# Fitting a minibinder to a DUF4304 protein

The target is a DUF4304 domain-containing protein from Bacteroidota, possibly just one domain of it: MTTAKDIQTDFIKTYLKPTLKEHGFKTSGQTWWKSKGDFFLVINLQNSQWNSKEELSFCLNIGVALTEKLADKEKKKATYVDLATQVREDAYLTEERQQIKKSQGGWLGYKITDKTNLSEFITDFKIDLEDNILKILNSFETLHDCITFYQKFGFWGDNLKRQIEDCGLKTN

The starting design is a 70-residue minibinder: MSRVRRLIIKFGKIINEHFGSFFDPDEDFGDKESKEFFIFNLKLLLEYPPPDLTAEDIEDLEYLIKVLEQ

Structure prediction before any mutation:
Amino acid sequence: MTTAKDIQTDFIKTYLKPTLKEHGFKTSGQTWWKSKGDFFLVINLQNSQWNSKEELSFCLNIGVALTEKLADKEKKKATYVDLATQVREDAYLTEERQQIKKSQGGWLGYKITDKTNLSEFITDFKIDLEDNILKILNSFETLHDCITFYQKFGFWGDNLKRQIEDCGLKTN
Amino acid sequence: MSRVRRLIIKFGKIINEHFGSFFDPDEDFGDKESKEFFIFNLKLLLEYPPPDLTAEDIEDLEYLIKVLEQ
Repeated sequence: MTTAKDIQTDFIKTYLKPTLKEHGFKTSGQTWWKSKGDFFLVINLQNSQWNSKEELSFCLNIGVALTEKLADKEKKKATYVDLATQVREDAYLTEERQQIKKSQGGWLGYKITDKTNLSEFITDFKIDLEDNILKILNSFETLHDCITFYQKFGFWGDNLKRQIEDCGLKTN
Repeated sequence: MSRVRRLIIKFGKIINEHFGSFFDPDEDFGDKESKEFFIFNLKLLLEYPPPDLTAEDIEDLEYLIKVLEQ
């Protein structure tokens, strides 16, 4: 019997991991990171805690970690504990995609059921990941680019600036 | 409902509101990494609390972090 979790596992194994690897991300568990020199791009998959055999929800927490502040002594790995800023996947999507996701019923980002057609799910998700999220993340060349994007998010924009200041880093 | 579960729900809602992050407010965590991420956000809330958190709320927050890290 195929569960919602089995379908998510197949989604992660056959699409999400290979696609992020193709875009230069490394991974451990449910976290992906990619170095841009002074900072890392970080993507973390967060599952709902009320998942069942028939239904699960998950979201992506996406943000930036400063290389100078990584817990990793060798400055080669970034995880969610290193995040100077982060927001959910919706912040990277068009209004149209946000509305489509909302109409599909998940309170937490993306919804998979034991009846989900994986190919159709990947087709929708690919728009979000490849045409929106990765396009924006890959456009970040400097810390200034990161500040410009994240400053609109209140706390997380403020936290990014604070963390950069703490390191004595230049934003230009 | 247990004290721990009640506090997970309470602070999950506060995190959602204060940080713009989205946690399932009624949760026992689906996996270890999701739990660790929630703990990270609890610690961040302790460092940057919204102004209406009471002294009792801070004690509860510290308690929850301690329990979840066990």

The target site spans strands (including N44, Q46 and R88), loops (Q49, W50, W107 and L108) and helices (Y80, V81, F155, W156 and R162), mixing aromatic surfaces with polar and charged groups. Every structure and binding outcome here is computed, not measured.

The starting binder has no reliably predicted position on the target. It is our first working design, and a mutant replaces the working design only by improving on it.

## F19M

Should we expect F19M to boost binding? Yes, a boost is predicted. The binder now settles into place, with M19, in its first helix, lying against target F155 and W156 and hydrogen bonding to W156 through its backbone. Flexible methionine may fit these rings better than rigid phenylalanine. The mutation is kept.

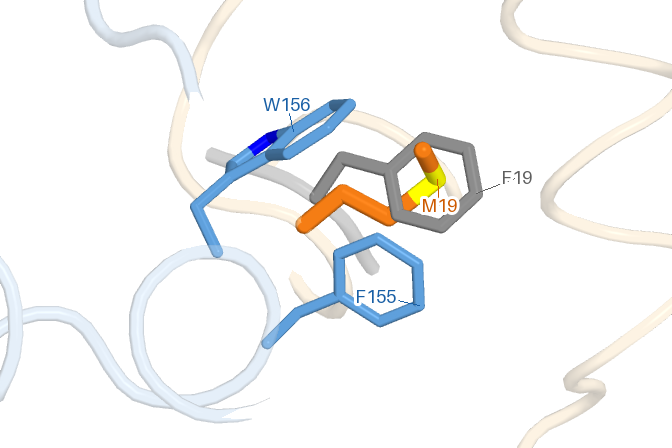
F19M beside target F155 and W156, with the old side chain gray, the new one orange and target residues blue. Each close-up shows one of several predicted models, with close polar atoms joined by dashes; some don't hold up in repeat predictions, and the text doesn't count them.

## F22D

Is the interaction likely to be reinforced by F22D? No, it is predicted to be undermined. F22, in the binder's loop, rests against target R88. Aspartate could in principle pair with that arginine, but the mutant has no dependable placement, suggesting that this design relies on the ring's packing. The mutation is dropped.

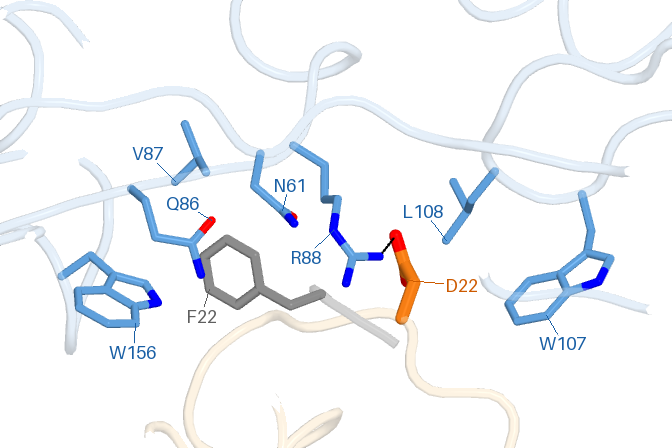
F22D with target R88, W107 and L108.

## F37Y

Tighter or looser binding after F37Y? Neither, really, in the prediction. In the binder's second helix, either ring contacts target N61 and Y80. Tyrosine also reaches target Q46 and hydrogen bonds to Q86, but binder S34 loses its bond to the backbone of target N47, perhaps cancelling the gain. F37 stays.

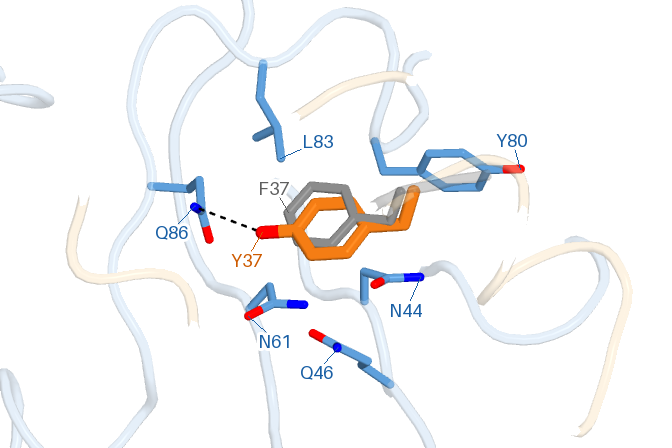
F37Y among target Q46, N61, Y80 and Q86.

## E27G

Is binding preserved in the E27G mutant? Preserved and improved, by prediction. This loop position only grazes target Q49 before and after, while packing against Q49 passes from binder F29 to D28. Glycine may let the loop rearrange more comfortably. E27G joins the working design.

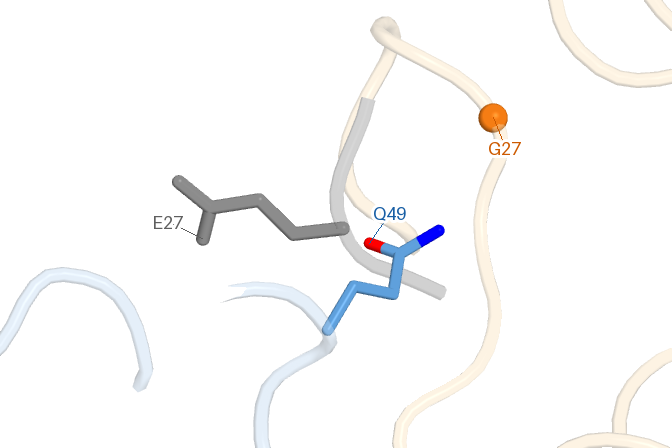
E27G near target Q49, with the old binder laid onto the new pose.

## N41Y

How does N41Y change affinity? It is predicted to lower it. N41, in the second helix, hardly reaches target W156, whereas tyrosine packs against it and hydrogen bonds to target Q86. However, binder M19 loses its packing with target W156, binder S21 its bond to target Q86, and binder F40 its contact with target L83. The large ring seems to compete with its neighbours, and is not kept.

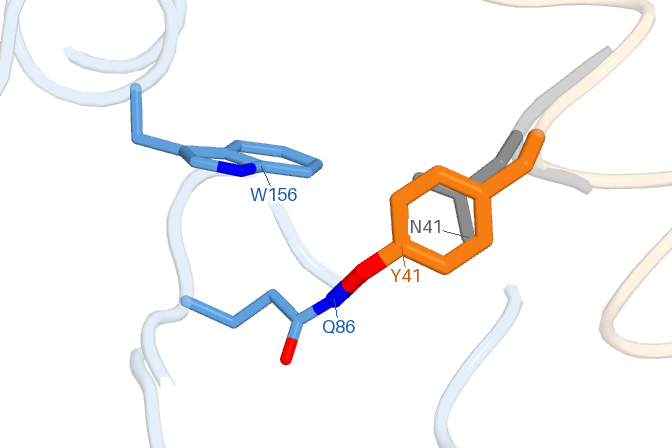
N41Y with target Q86 and W156.

## Y48A

Should we expect Y48A to boost binding? No, expect a steep decline. Y48, just past the binder's second helix, lies against target F155 and R162, while alanine merely brushes F155. Binder E47 gains a salt bridge to target R162, apparently too little to replace the lost packing. Y48 stays.

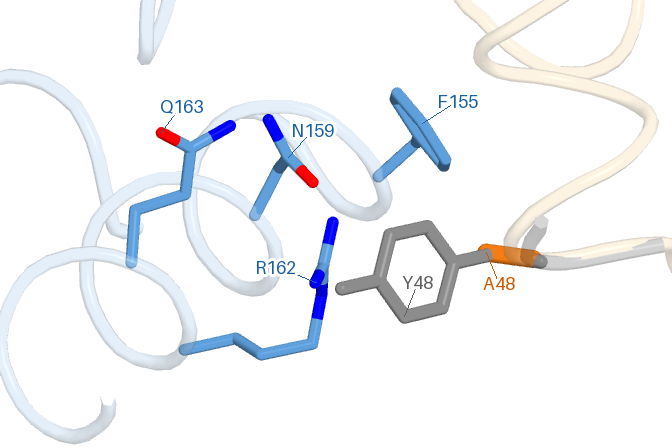
Y48A beside target F155 and R162.

## F22D/D24S/F37R/F40I

Is the interaction likely to be reinforced by F22D/D24S/F37R/F40I? Yes, it is predicted to strengthen, and the binder shifts position. In the loop, D22 forms a salt bridge with target R88 and hydrogen bonds to target Q46 and W107, while S24 gives up most of the old contact with target Q49, W50 and W107.

In the second helix, R37 hydrogen bonds to target N44 and lies along target Q46 and Y80. I40 sits against target Y80 and V81, where phenylalanine met V81 and L83. Binder G30, D31 and S34 also engage target Q49.

All four mutations are kept, and none can be credited separately. F22D was a setback alone, so its effect probably depends on its surroundings.

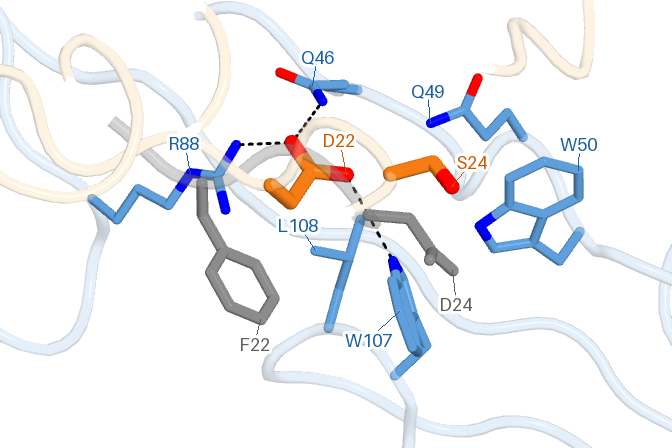
F22D/D24S with target Q46, Q49, W50, R88 and W107.

## M19G

Tighter or looser binding after M19G? Much looser, the prediction says. Glycine removes the side chain that nestles against target F155 and W156, and the binder no longer finds a clear position. Methionine looks like an anchor, and it stays.

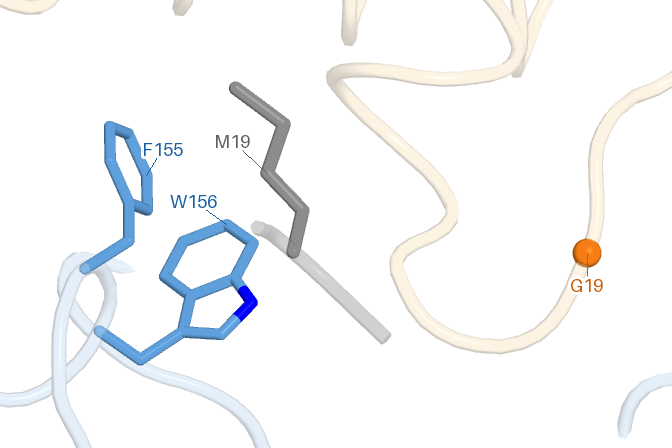
M19G near target F155 and W156, with the mutant laid onto the earlier design's pose.

## I40K

Is binding preserved in the I40K mutant? No, predicted binding is sharply reduced. Lysine still touches target V81, but trades packing against target Y80 for hydrogen bonds to the backbone of Y80 and L83. Binder D31 and S34 also let go of target Q49. This patch seems to prefer a compact hydrophobic side chain, and I40 stays.

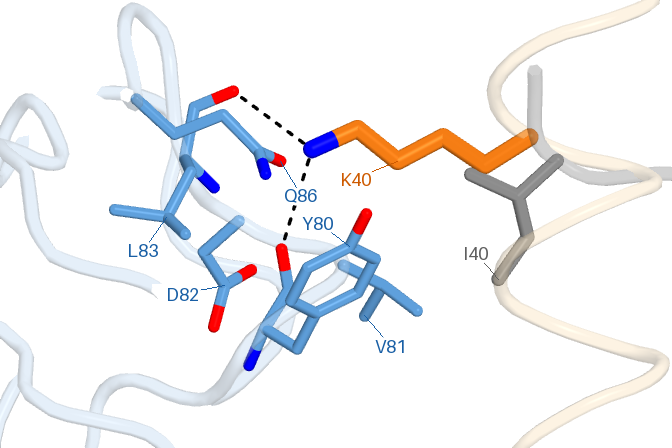
I40K with target Y80, V81 and L83.

## Y48N

How does Y48N change affinity? It is expected to raise it. In the working design, Y48 contacts target R162 and hydrogen bonds to target D166. Asparagine packs against target F155 and R162 and bonds to the backbone of F155, while binder E47 exchanges an awkward proximity to negatively charged target D166 for a salt bridge with R162.

That bridge also appeared with alanine, so asparagine's own contacts plausibly make the difference. Y48N is kept.

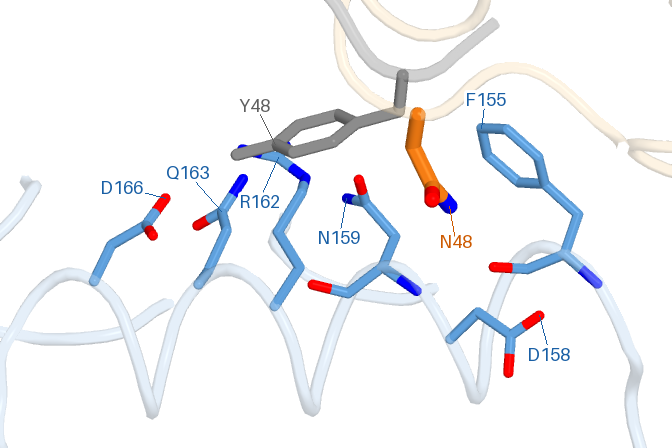
Y48N among target F155, R162 and D166.

## D31G

Should we expect D31G to boost binding? No, expect a large drop. D31 in the binder's loop rests against target Q49, whereas glycine makes no lasting contact with the target and may leave the loop too mobile. D31 stays.

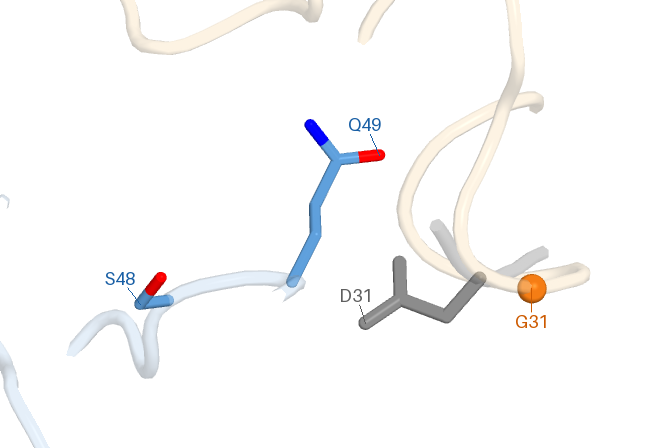
D31G beside target S48 and Q49.

## I40K with N48 in place

Is the interaction likely to be reinforced by I40K now that the binder carries N48? No, it is predicted to be badly undermined. Both side chains touch target Y80 and V81, so the contacts alone don't explain it. The cost of partly burying a charge might. I40 is retained.

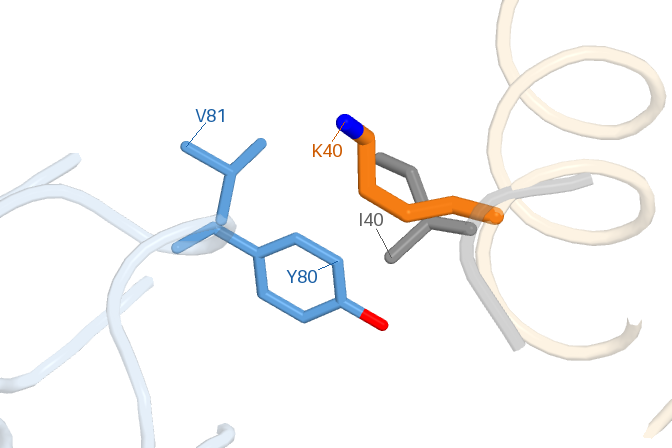
I40K beside target Y80 and V81.

## R37F/N41Q/L44F/N48Y

Tighter or looser binding after R37F/N41Q/L44F/N48Y? Far looser, as modelled, with no reliable placement. The set removes binder R37, which bonds to target N44 and Q46, along with binder L44 against target W156 and binder N48 against target F155. The blame cannot be divided among the four mutations, and all are dropped.

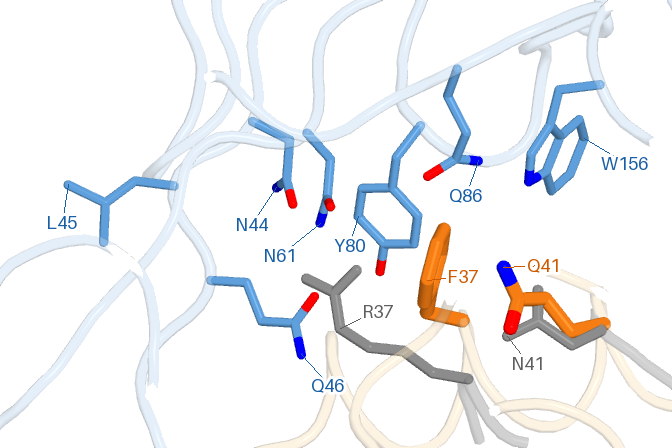
R37F/N41Q with target N44, Q46, Y80 and W156.

## S24L/R37D/N41Y/E47Q

Is binding preserved in the S24L/R37D/N41Y/E47Q mutant? No, it is predicted to fall greatly, and the binder's position becomes uncertain. Binder S24 and N41 had only glancing contacts, but R37D reverses the charge of a well-connected residue, and E47Q neutralizes the partner of target R162. N41Y has also hurt alone. Any could contribute, and none is kept.

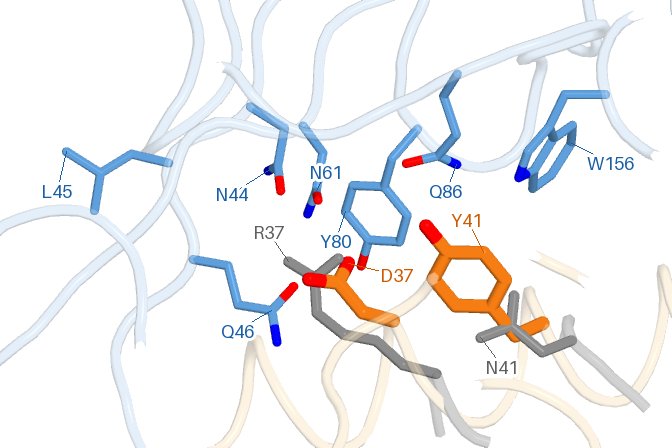
R37D/N41Y with target N44, Q46, Y80 and W156.

## D31N

How does D31N change affinity? It lowers predicted affinity substantially. Asparagine is about the size of aspartate, yet only skims target Q49, and binder S34 loses its packing there too. Together with the glycine result, this suggests that the carboxylate helps organize the loop. D31 stays.

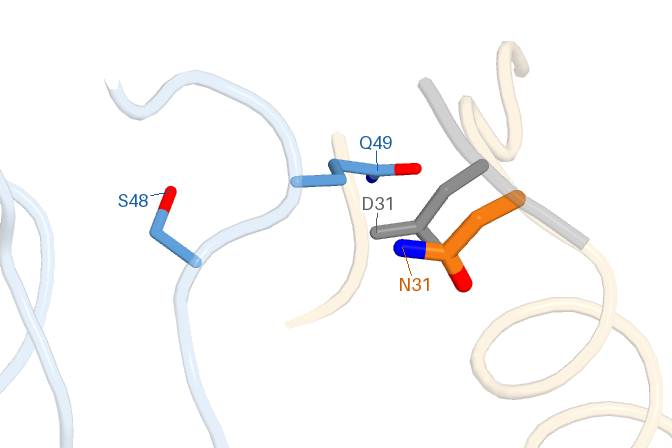
D31N beside target S48 and Q49.

## G30H

Should we expect G30H to boost binding? No, expect little change. Histidine keeps this loop position's backbone hydrogen bond to target Q49, packs against target Q49 and W50, and bonds to W50. Why these additions bring no gain is unclear from the contacts. The working design keeps G30.

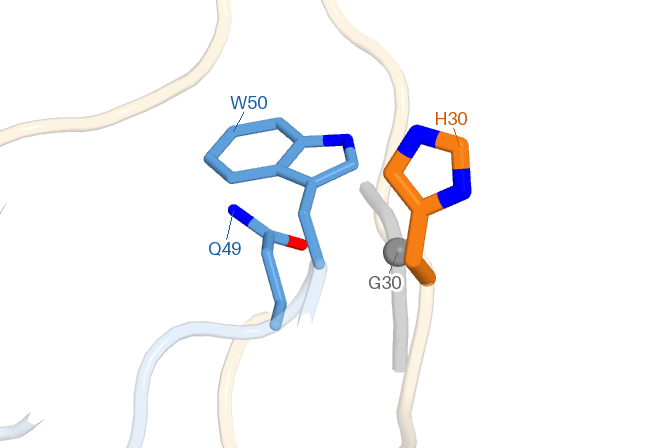
G30H with target Q49 and W50.

## D22Q/N41F/L44N/E47T

Is the interaction likely to be reinforced by D22Q/N41F/L44N/E47T? No, it is predicted to weaken. Binder F41 reaches target Q86 and W156, and the binder's new N44 hydrogen bonds to target N159. But Q22 retains only its contact with target L108, and T47 holds target R162 through a backbone hydrogen bond. Losing the salt bridges to target R88 and R162 may outweigh the gains, though no mutation is isolated. The set is dropped.

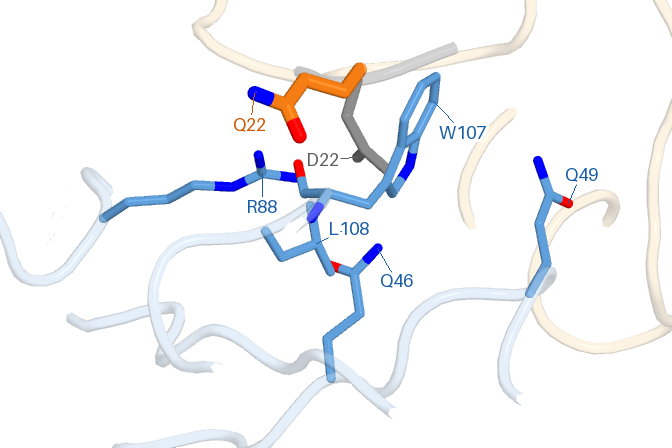
D22Q with target Q46, R88 and L108.

## R37K

Tighter or looser binding after R37K? Much looser, by prediction, and the binder cannot be placed with confidence. Lysine keeps the charge but lacks arginine's flat, branched tip, which probably matters for bonding to target N44 and Q46 while the side chain lies against target Y80. R37 stays.

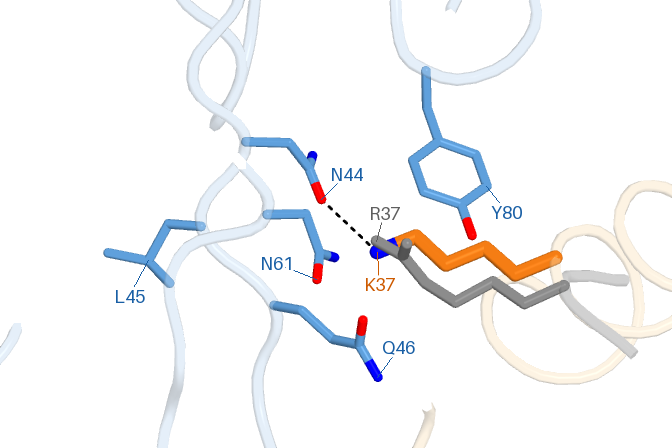
R37K among target N44, Q46 and Y80.

## F19M/F22D/D24S/E27G/F37R/F40I/Y48N

The best design carries these mutations. It is predicted to bind far better than the start, with a confidently modelled interface.

Its sequence is: MSRVRRLIIKFGKIINEHMGSDFSPDGDFGDKESKERFIINLKLLLENPPPDLTAEDIEDLEYLIKVLEQ

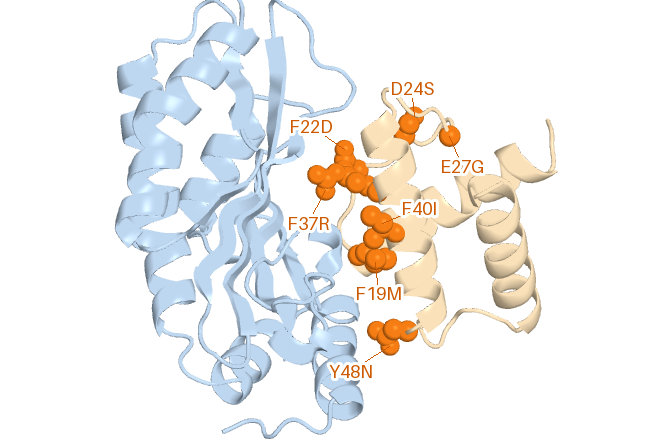
The whole final complex, with the target pale blue, the binder pale orange and side chains that differ from the start as orange spheres.

## What this target wants

The predictions favor nonaromatic hydrophobic side chains against the target's helices: methionine at binder position 19 for target F155 and W156, and isoleucine at 40 for target Y80 and V81. Binder L44 also meets W156, though it is never tested alone.

Around these, they favor specific polar groups: arginine at 37 for target N44 and Q46, aspartate at 31 for target Q49, supported by binder G30 and S34, and asparagine at 48 for the backbone of target F155. Acidic side chains at binder 22 and 47 pair with target R88 and R162, although their separate value is less certain. Glycine at 27 seems to help indirectly.

The predictions argue against stripping the side chain from binder positions 19, 31 or 48, placing lysine at 40, or adding a bulky ring at 41. Even conservative swaps such as R37K and D31N are costly in these models, and extra contacts do not guarantee better predicted binding.